# Substitutions in a minibinder against a *Methylobacterium* DUF6894 domain-containing protein

Target sequence: MPRYFIDLHDGSQPIHDEVGFDLPDLPAARAKVTRIMSAIARDMLPDVERQDYVACVRDGVGKVVYRARLSLAAEMVE

Starting binder: MIKVRLSVYIEDENGEEIPLGEIEVEEKSSKLAKLLNEIVAVILEKDSEEELKKDFEIFKEFLSSKPLTEESFKEFKEYLKKQ

The two are predicted to dock like this:
Amino acid sequence: MPRYFIDLHDGSQPIHDEVGFDLPDLPAARAKVTRIMSAIARDMLPDVERQDYVACVRDGVGKVVYRARLSLAAEMVE
Amino acid sequence: MIKVRLSVYIEDENGEEIPLGEIEVEEKSSKLAKLLNEIVAVILEKDSEEELKKDFEIFKEFLSSKPLTEESFKEFKEYLKKQ
């Protein structure tokens, strides 16, 4: 089973995945990314003005094969 | 009241960002904003990009055509979970 590595960037120092996930194919790795982003979206605070998260999937040879971005912009108004 | 814009993009094989979904809504309270985040989280839990795109479009239509209340958001969230 192929191994994929999912790095997460939030504008600060990235979280580098050194463990990886054994996933059957790239579509499974993409689904893993969207599940990670689901957890992030669920925990986003409504009063934070801007939040950007980028997930990068690397394959077993280190090549980036998928990238996704979740962006939230929120503003308190009267 | 909170004005919220939430966007999800993917990168195609040419390195260009393609939107999976974009929503913008003005909320009356932080509770509605939290429910909005929970609905997006449910959409992001779908099995495929095709399902994600479909559900984002349905959510956009919901936001434009329904009363934006805690009850309607909770009902829509449960509807999505059962699809």

All structures and binding effects described here were computed and would need confirming by experiment.

## 1. L6E + Y9I

In the binder's first strand, L6 packed against target L70 and L72, while Y9 lay against target R69 and paired with its backbone. Together, the substitutions were predicted to be neutral for binding, and the starting design was kept. E6 still reached L72 and I9 preserved the pairing, suggesting that the tyrosine ring was dispensable.

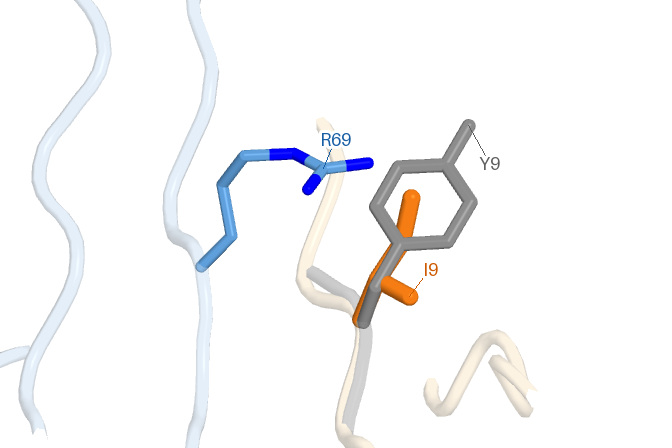
Y9I beside target R69, with the old side chain gray, the new one orange and the target blue. The close-ups each come from a single predicted structure, whose polar contacts are dashed; the description keeps to bonds found in a majority of the models.

## 2. K34E + L52F

K34, in the binder's first helix, hydrogen-bonded to the backbone of target R42; L52, in the second, rested on target T34. Predicted recognition of the target was far poorer. No reliable complex emerged, and either charge reversal or the bulkier ring could have been responsible.

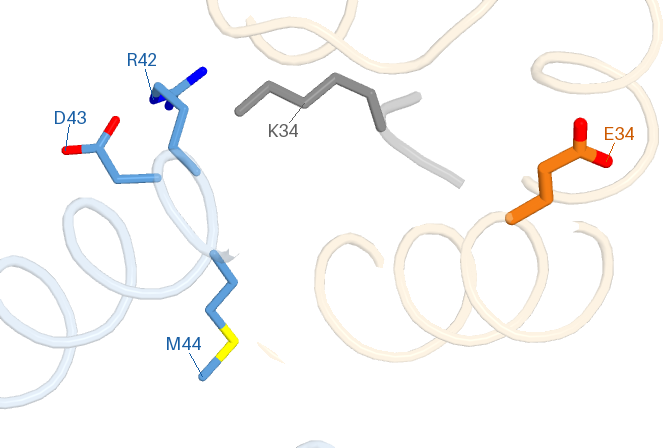
K34E overlaid on the earlier pose, near target R42, D43 and M44.

## 3. Y9M + A41L

Binder Y9 contacted target R69, and binder A41 nestled against S38 and R42 of the target helix. Modelled binding dropped sharply, leaving the binder's placement uncertain. Leucine may have overfilled the space available to alanine, although it was not tested alone.

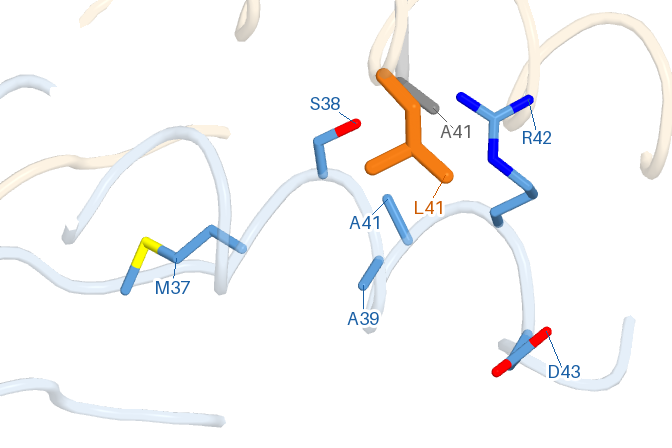
A41L overlaid on the earlier pose, near target S38 and R42.

## 4. I2K + L36Y

Binder I2 grazed target P46 and the strand from A74 to M76; L36, in the first helix, made no consistent target contact. The predicted interaction was greatly weakened, with no dependable binding geometry. A charge at position 2 or disturbed helix packing might explain this.

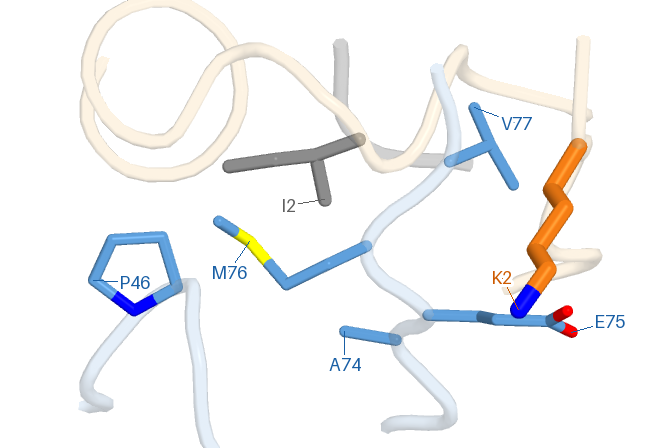
I2K overlaid on the earlier pose, near target P46, A74 and M76.

## 5. A33Q

A33, in the binder's first helix, only brushed P46 in a target loop. Glutamine was a major setback for predicted binding and gave no trustworthy complex. A long, polar side chain probably fitted poorly beside the nonpolar proline ring.

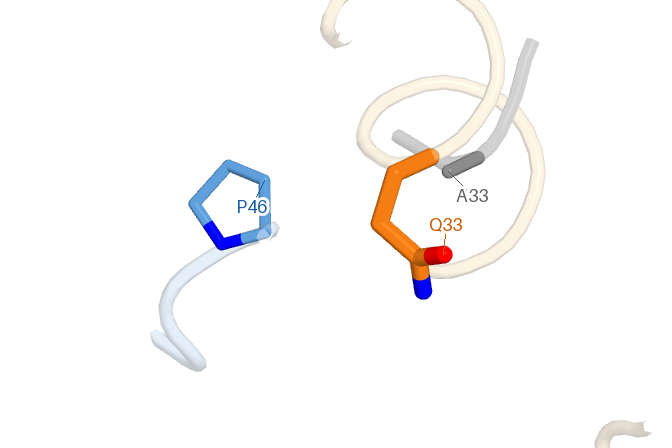
A33Q beside target P46.

## 6. I10F

I10, in the binder's first strand, packed against target Y66. In the I10F variant, computed recognition was poorer and the docking uncertain. Since both residues are hydrophobic, the ring's size or shape was the likelier difficulty.

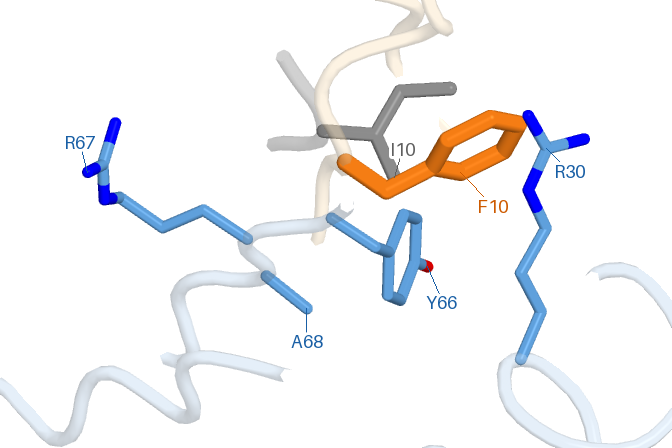
I10F near target R30, Y66, R67 and A68.

## 7. E45D

From the binder's first helix, E45 formed a salt bridge with target R42 and hydrogen-bonded to target S38 and, through its own backbone, R35. Modelled binding fell steeply with aspartate, and no clear arrangement was found. The charge was unchanged, so glutamate's extra methylene was probably needed for reach or helix stability.

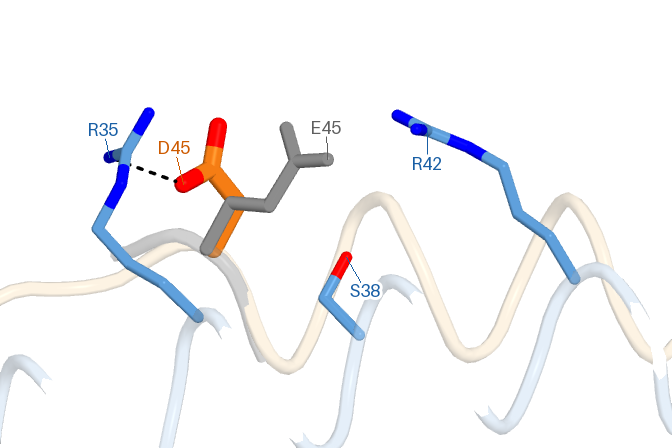
E45D near target R35, S38 and R42.

## 8. R5A + E11V

Binder R5 and E11 paired with the backbone of target A73 and R67, respectively; E11 also packed against R67 and formed a salt bridge with it. The interaction was predicted to be much weaker, without a credible complex. Valine could not supply that salt bridge, a plausible but unisolated cause.

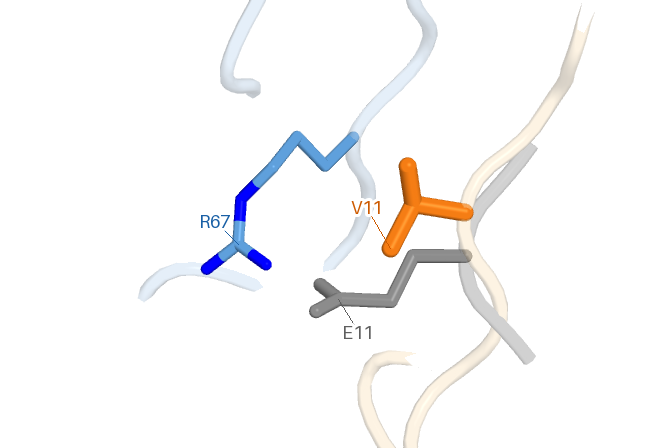
E11V beside target R67.

## 9. L6G

Binder L6 lay against target L70 and L72. Introducing glycine was a severe setback for computed binding and left the docking unresolved. Glutamate had been tolerated here in candidate 1, so the position apparently needed a side chain for packing or strand stability, though not necessarily leucine.

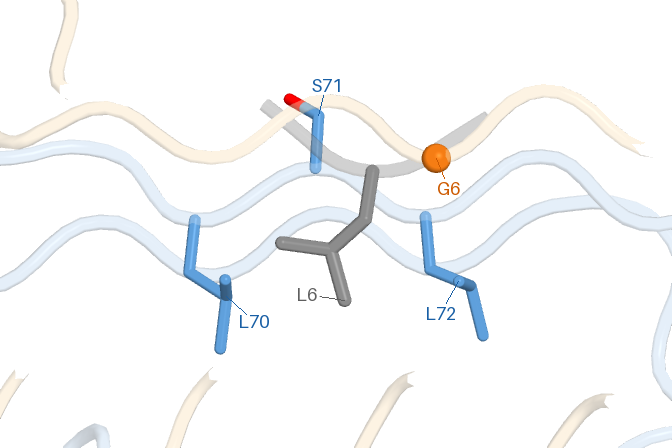
L6G overlaid on the earlier pose, near target L70, S71 and L72.

## 10. M1F + S7R

Binder M1 packed on and paired with target V77, while binder S7 paired with target S71. Predicted recognition was much poorer, with no convincing placement. Both new residues could in principle retain backbone hydrogen bonds, so the contacts did not explain the loss.

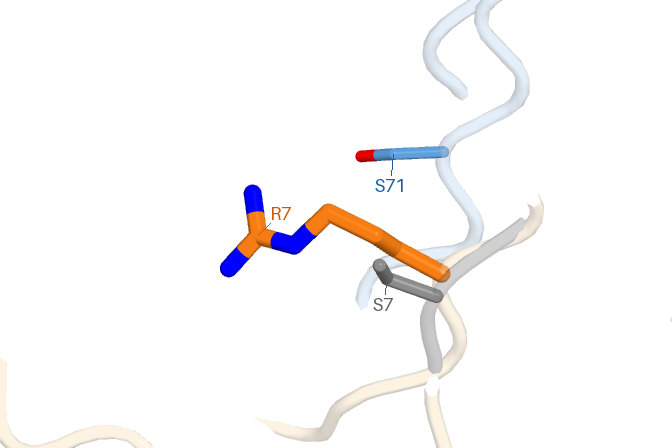
S7R overlaid on the earlier pose, beside target S71.

## 11. E11D + D47L

Binder E11 engaged target R67, and D47, in the loop between binder helices, lightly touched target A31 and R35. Binding dropped markedly in the model, and no reliable complex formed. Aspartate may have been too short for R67, or leucine unsuited to the loop.

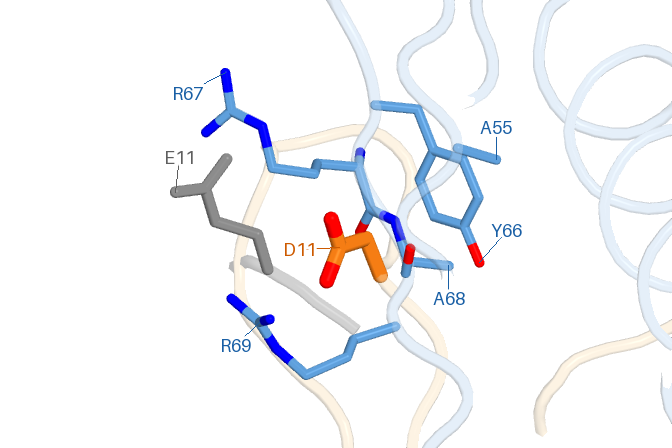
E11D overlaid on the earlier pose, near target Y66, R67 and R69.

## 12. M1Q + E11N

Binder M1 and E11 held opposite ends of the strand pairing, at target V77 and R67. The computed interaction was greatly weakened and its geometry uncertain. Every replacement of E11 had now accompanied a large loss, implicating the glutamate, although each came with another substitution.

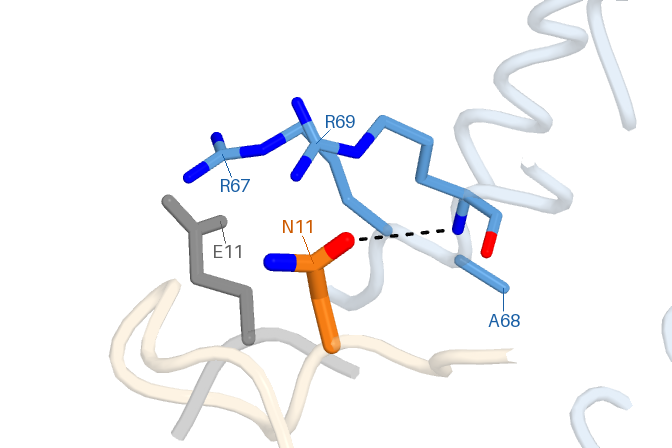
E11N near target R67, A68 and R69.

## 13. I10V + A33V

Binder I10 packed against target Y66, and binder A33 just reached target P46. The pair improved predicted binding and became the best design so far. V10 contacted both Y66 and A68, and V33 packed against P46, although binder Y9 lost its packing on target R69 and binder K34 its hydrogen bond to target R42. Compact, nonpolar valines seemed to fit where phenylalanine and glutamine had not, but their contributions could not be separated.

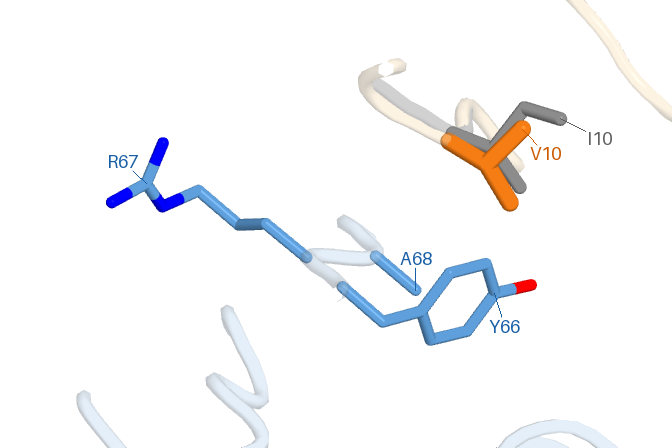
I10V near target Y66, R67 and A68.

## 14. L52I

In the double-valine binder, L52 rested on target T34. With isoleucine, predicted recognition was better, making this the best design so far. I52 retained that contact, and nearby binder E49 gained packing against target Y66. The altered branching may have seated the second helix more favorably.

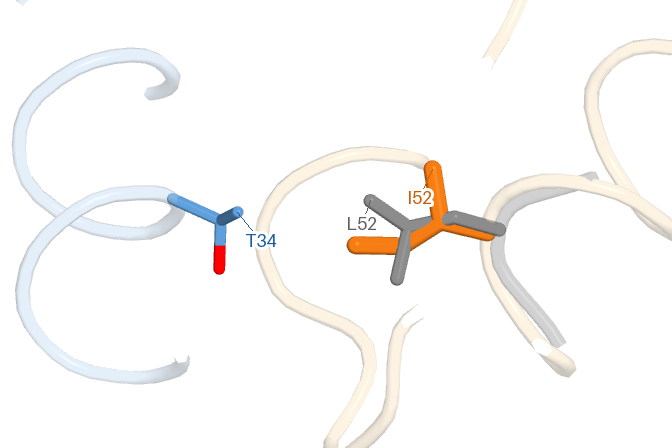
L52I beside target T34.

## 15. I2S + I52M

Binder I2 now packed against target A74 and M76, and I52 against target T34. Modelled binding fell sharply, with no dependable docking. Serine offered little nonpolar surface and methionine lacked isoleucine's branched shape; either could have loosened the interface.

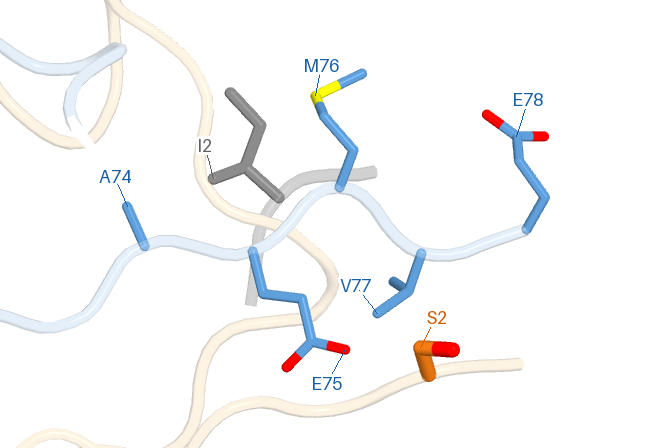
I2S overlaid on the earlier pose, near target A74 and M76.

## 16. D47Q

Binder D47 by now formed a salt bridge with target R35. In the D47Q variant, the predicted interaction was preserved, but the substitution was not adopted. Q47 merely grazed target A31, and hydrogen bonds from binder N37 to target M44 and binder E45 to target R35 disappeared. The loop's salt bridge therefore appeared dispensable.

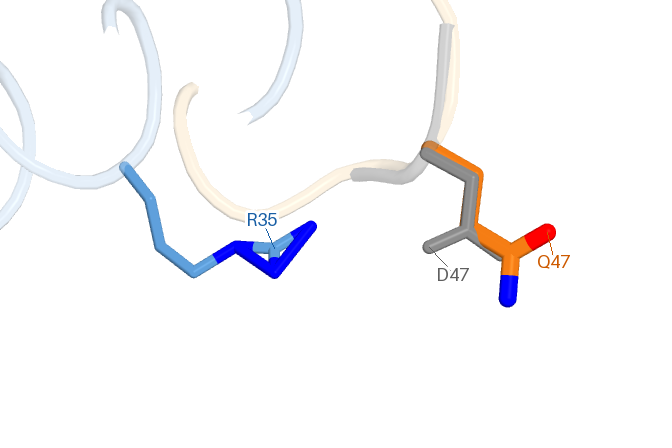
D47Q beside target R35.

## 17. N37S + K46R

In the binder's first helix, N37 hydrogen-bonded to the backbone of target M44; loop residue K46 skimmed target T34. The combination was neutral for computed binding and was not retained. S37 bonded to the backbone of target A41 and packed on M44, while R46 made no consistent contact. Binder K34 gained contacts with target M44 and P46, perhaps offsetting losses at binder E45 and E49.

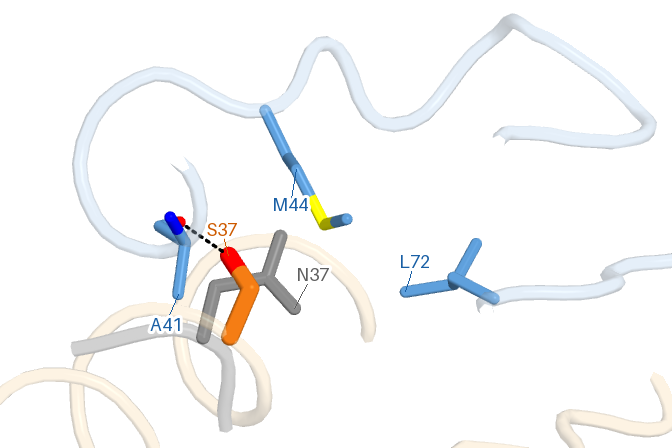
N37S near target A41, M44 and L72.

## 18. K46Q + I52S

Binder K46 lay marginally against target T34, on which binder I52 packed. Predicted recognition was far poorer. Neither new residue held a target contact, and binder V10 and E49 lost packing on target A68 and Y66, despite gains around target A41 and R42. Removing the hydrophobic side chain at 52 was the likelier cause, since position 46 had tolerated losing its contact.

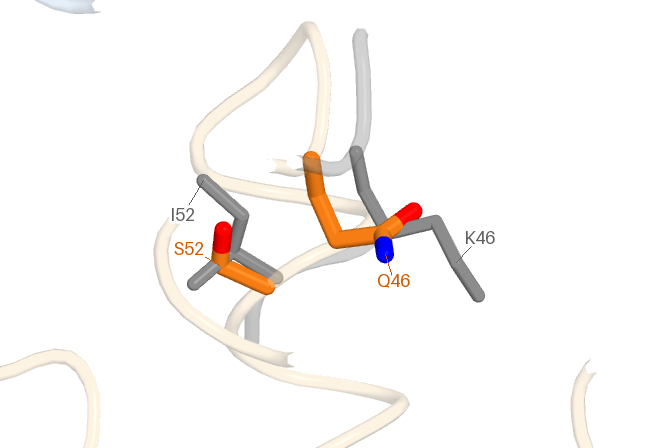
I52S and K46Q, with the previous binder overlaid on the new pose.

## 19. R5H + Y9E

Binder R5 paired with target A73, while Y9 paired with, and again packed against, target R69. Modelled binding rose, and both substitutions were kept. H5 and E9 maintained the backbone pairing and binder K34 gained packing on target P46, but the ring contact, binder E17's salt bridge to R69 and binder N37's bond to target M44 were lost. A more negative strand may have suited the target's arginines, though E9 showed no salt bridge and the contacts offered no clear explanation.

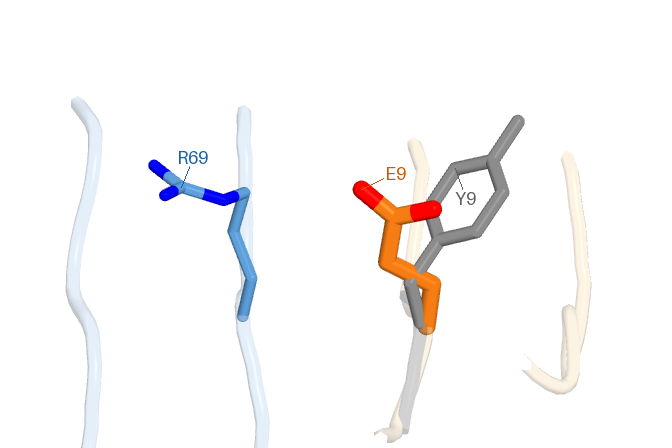
Y9E beside target R69.

## What the predictions favored

Candidate 19 was the best overall. Carrying R5H + Y9E + I10V + A33V + L52I, it had a confidently modelled interface and far better predicted binding than the starting design.

Final binder: MIKVHLSVEVEDENGEEIPLGEIEVEEKSSKLVKLLNEIVAVILEKDSEEEIKKDFEIFKEFLSSKPLTEESFKEFKEYLKKQ

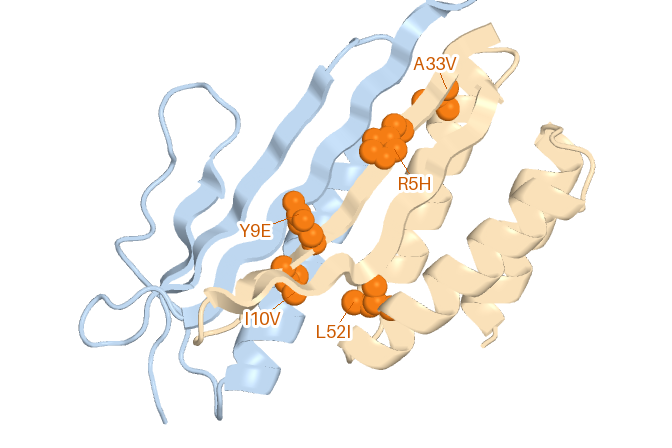
The final complex, with the target pale blue, the binder pale orange and substituted side chains as orange spheres.

The favored interface rested on backbone pairing between the binder's first strand and target residues V65 to V77. Compact hydrophobic binder residues supported it: I2 against target A74 and M76, L6 against L70 and L72, and V10 against Y66 and A68. From the binder's helices, V33 met target P46, small A41 and L44 lay against the helix around target S38, and I52 met target T34.

The predictions also favored glutamates facing target arginines, with binder E45 at R42 and, less directly established, E11 at R67. Binder E13, never varied, formed a salt bridge with target R30. Binder positions 5, 9, 37, 46 and 47 accepted some change.

The clearest substitutions to avoid were glycine at binder position 6, phenylalanine at 10, glutamine at 33 and aspartate at 45. Paired substitutions further cautioned against polar residues at 2 or 52, added bulk at 41 and any replacement of E11.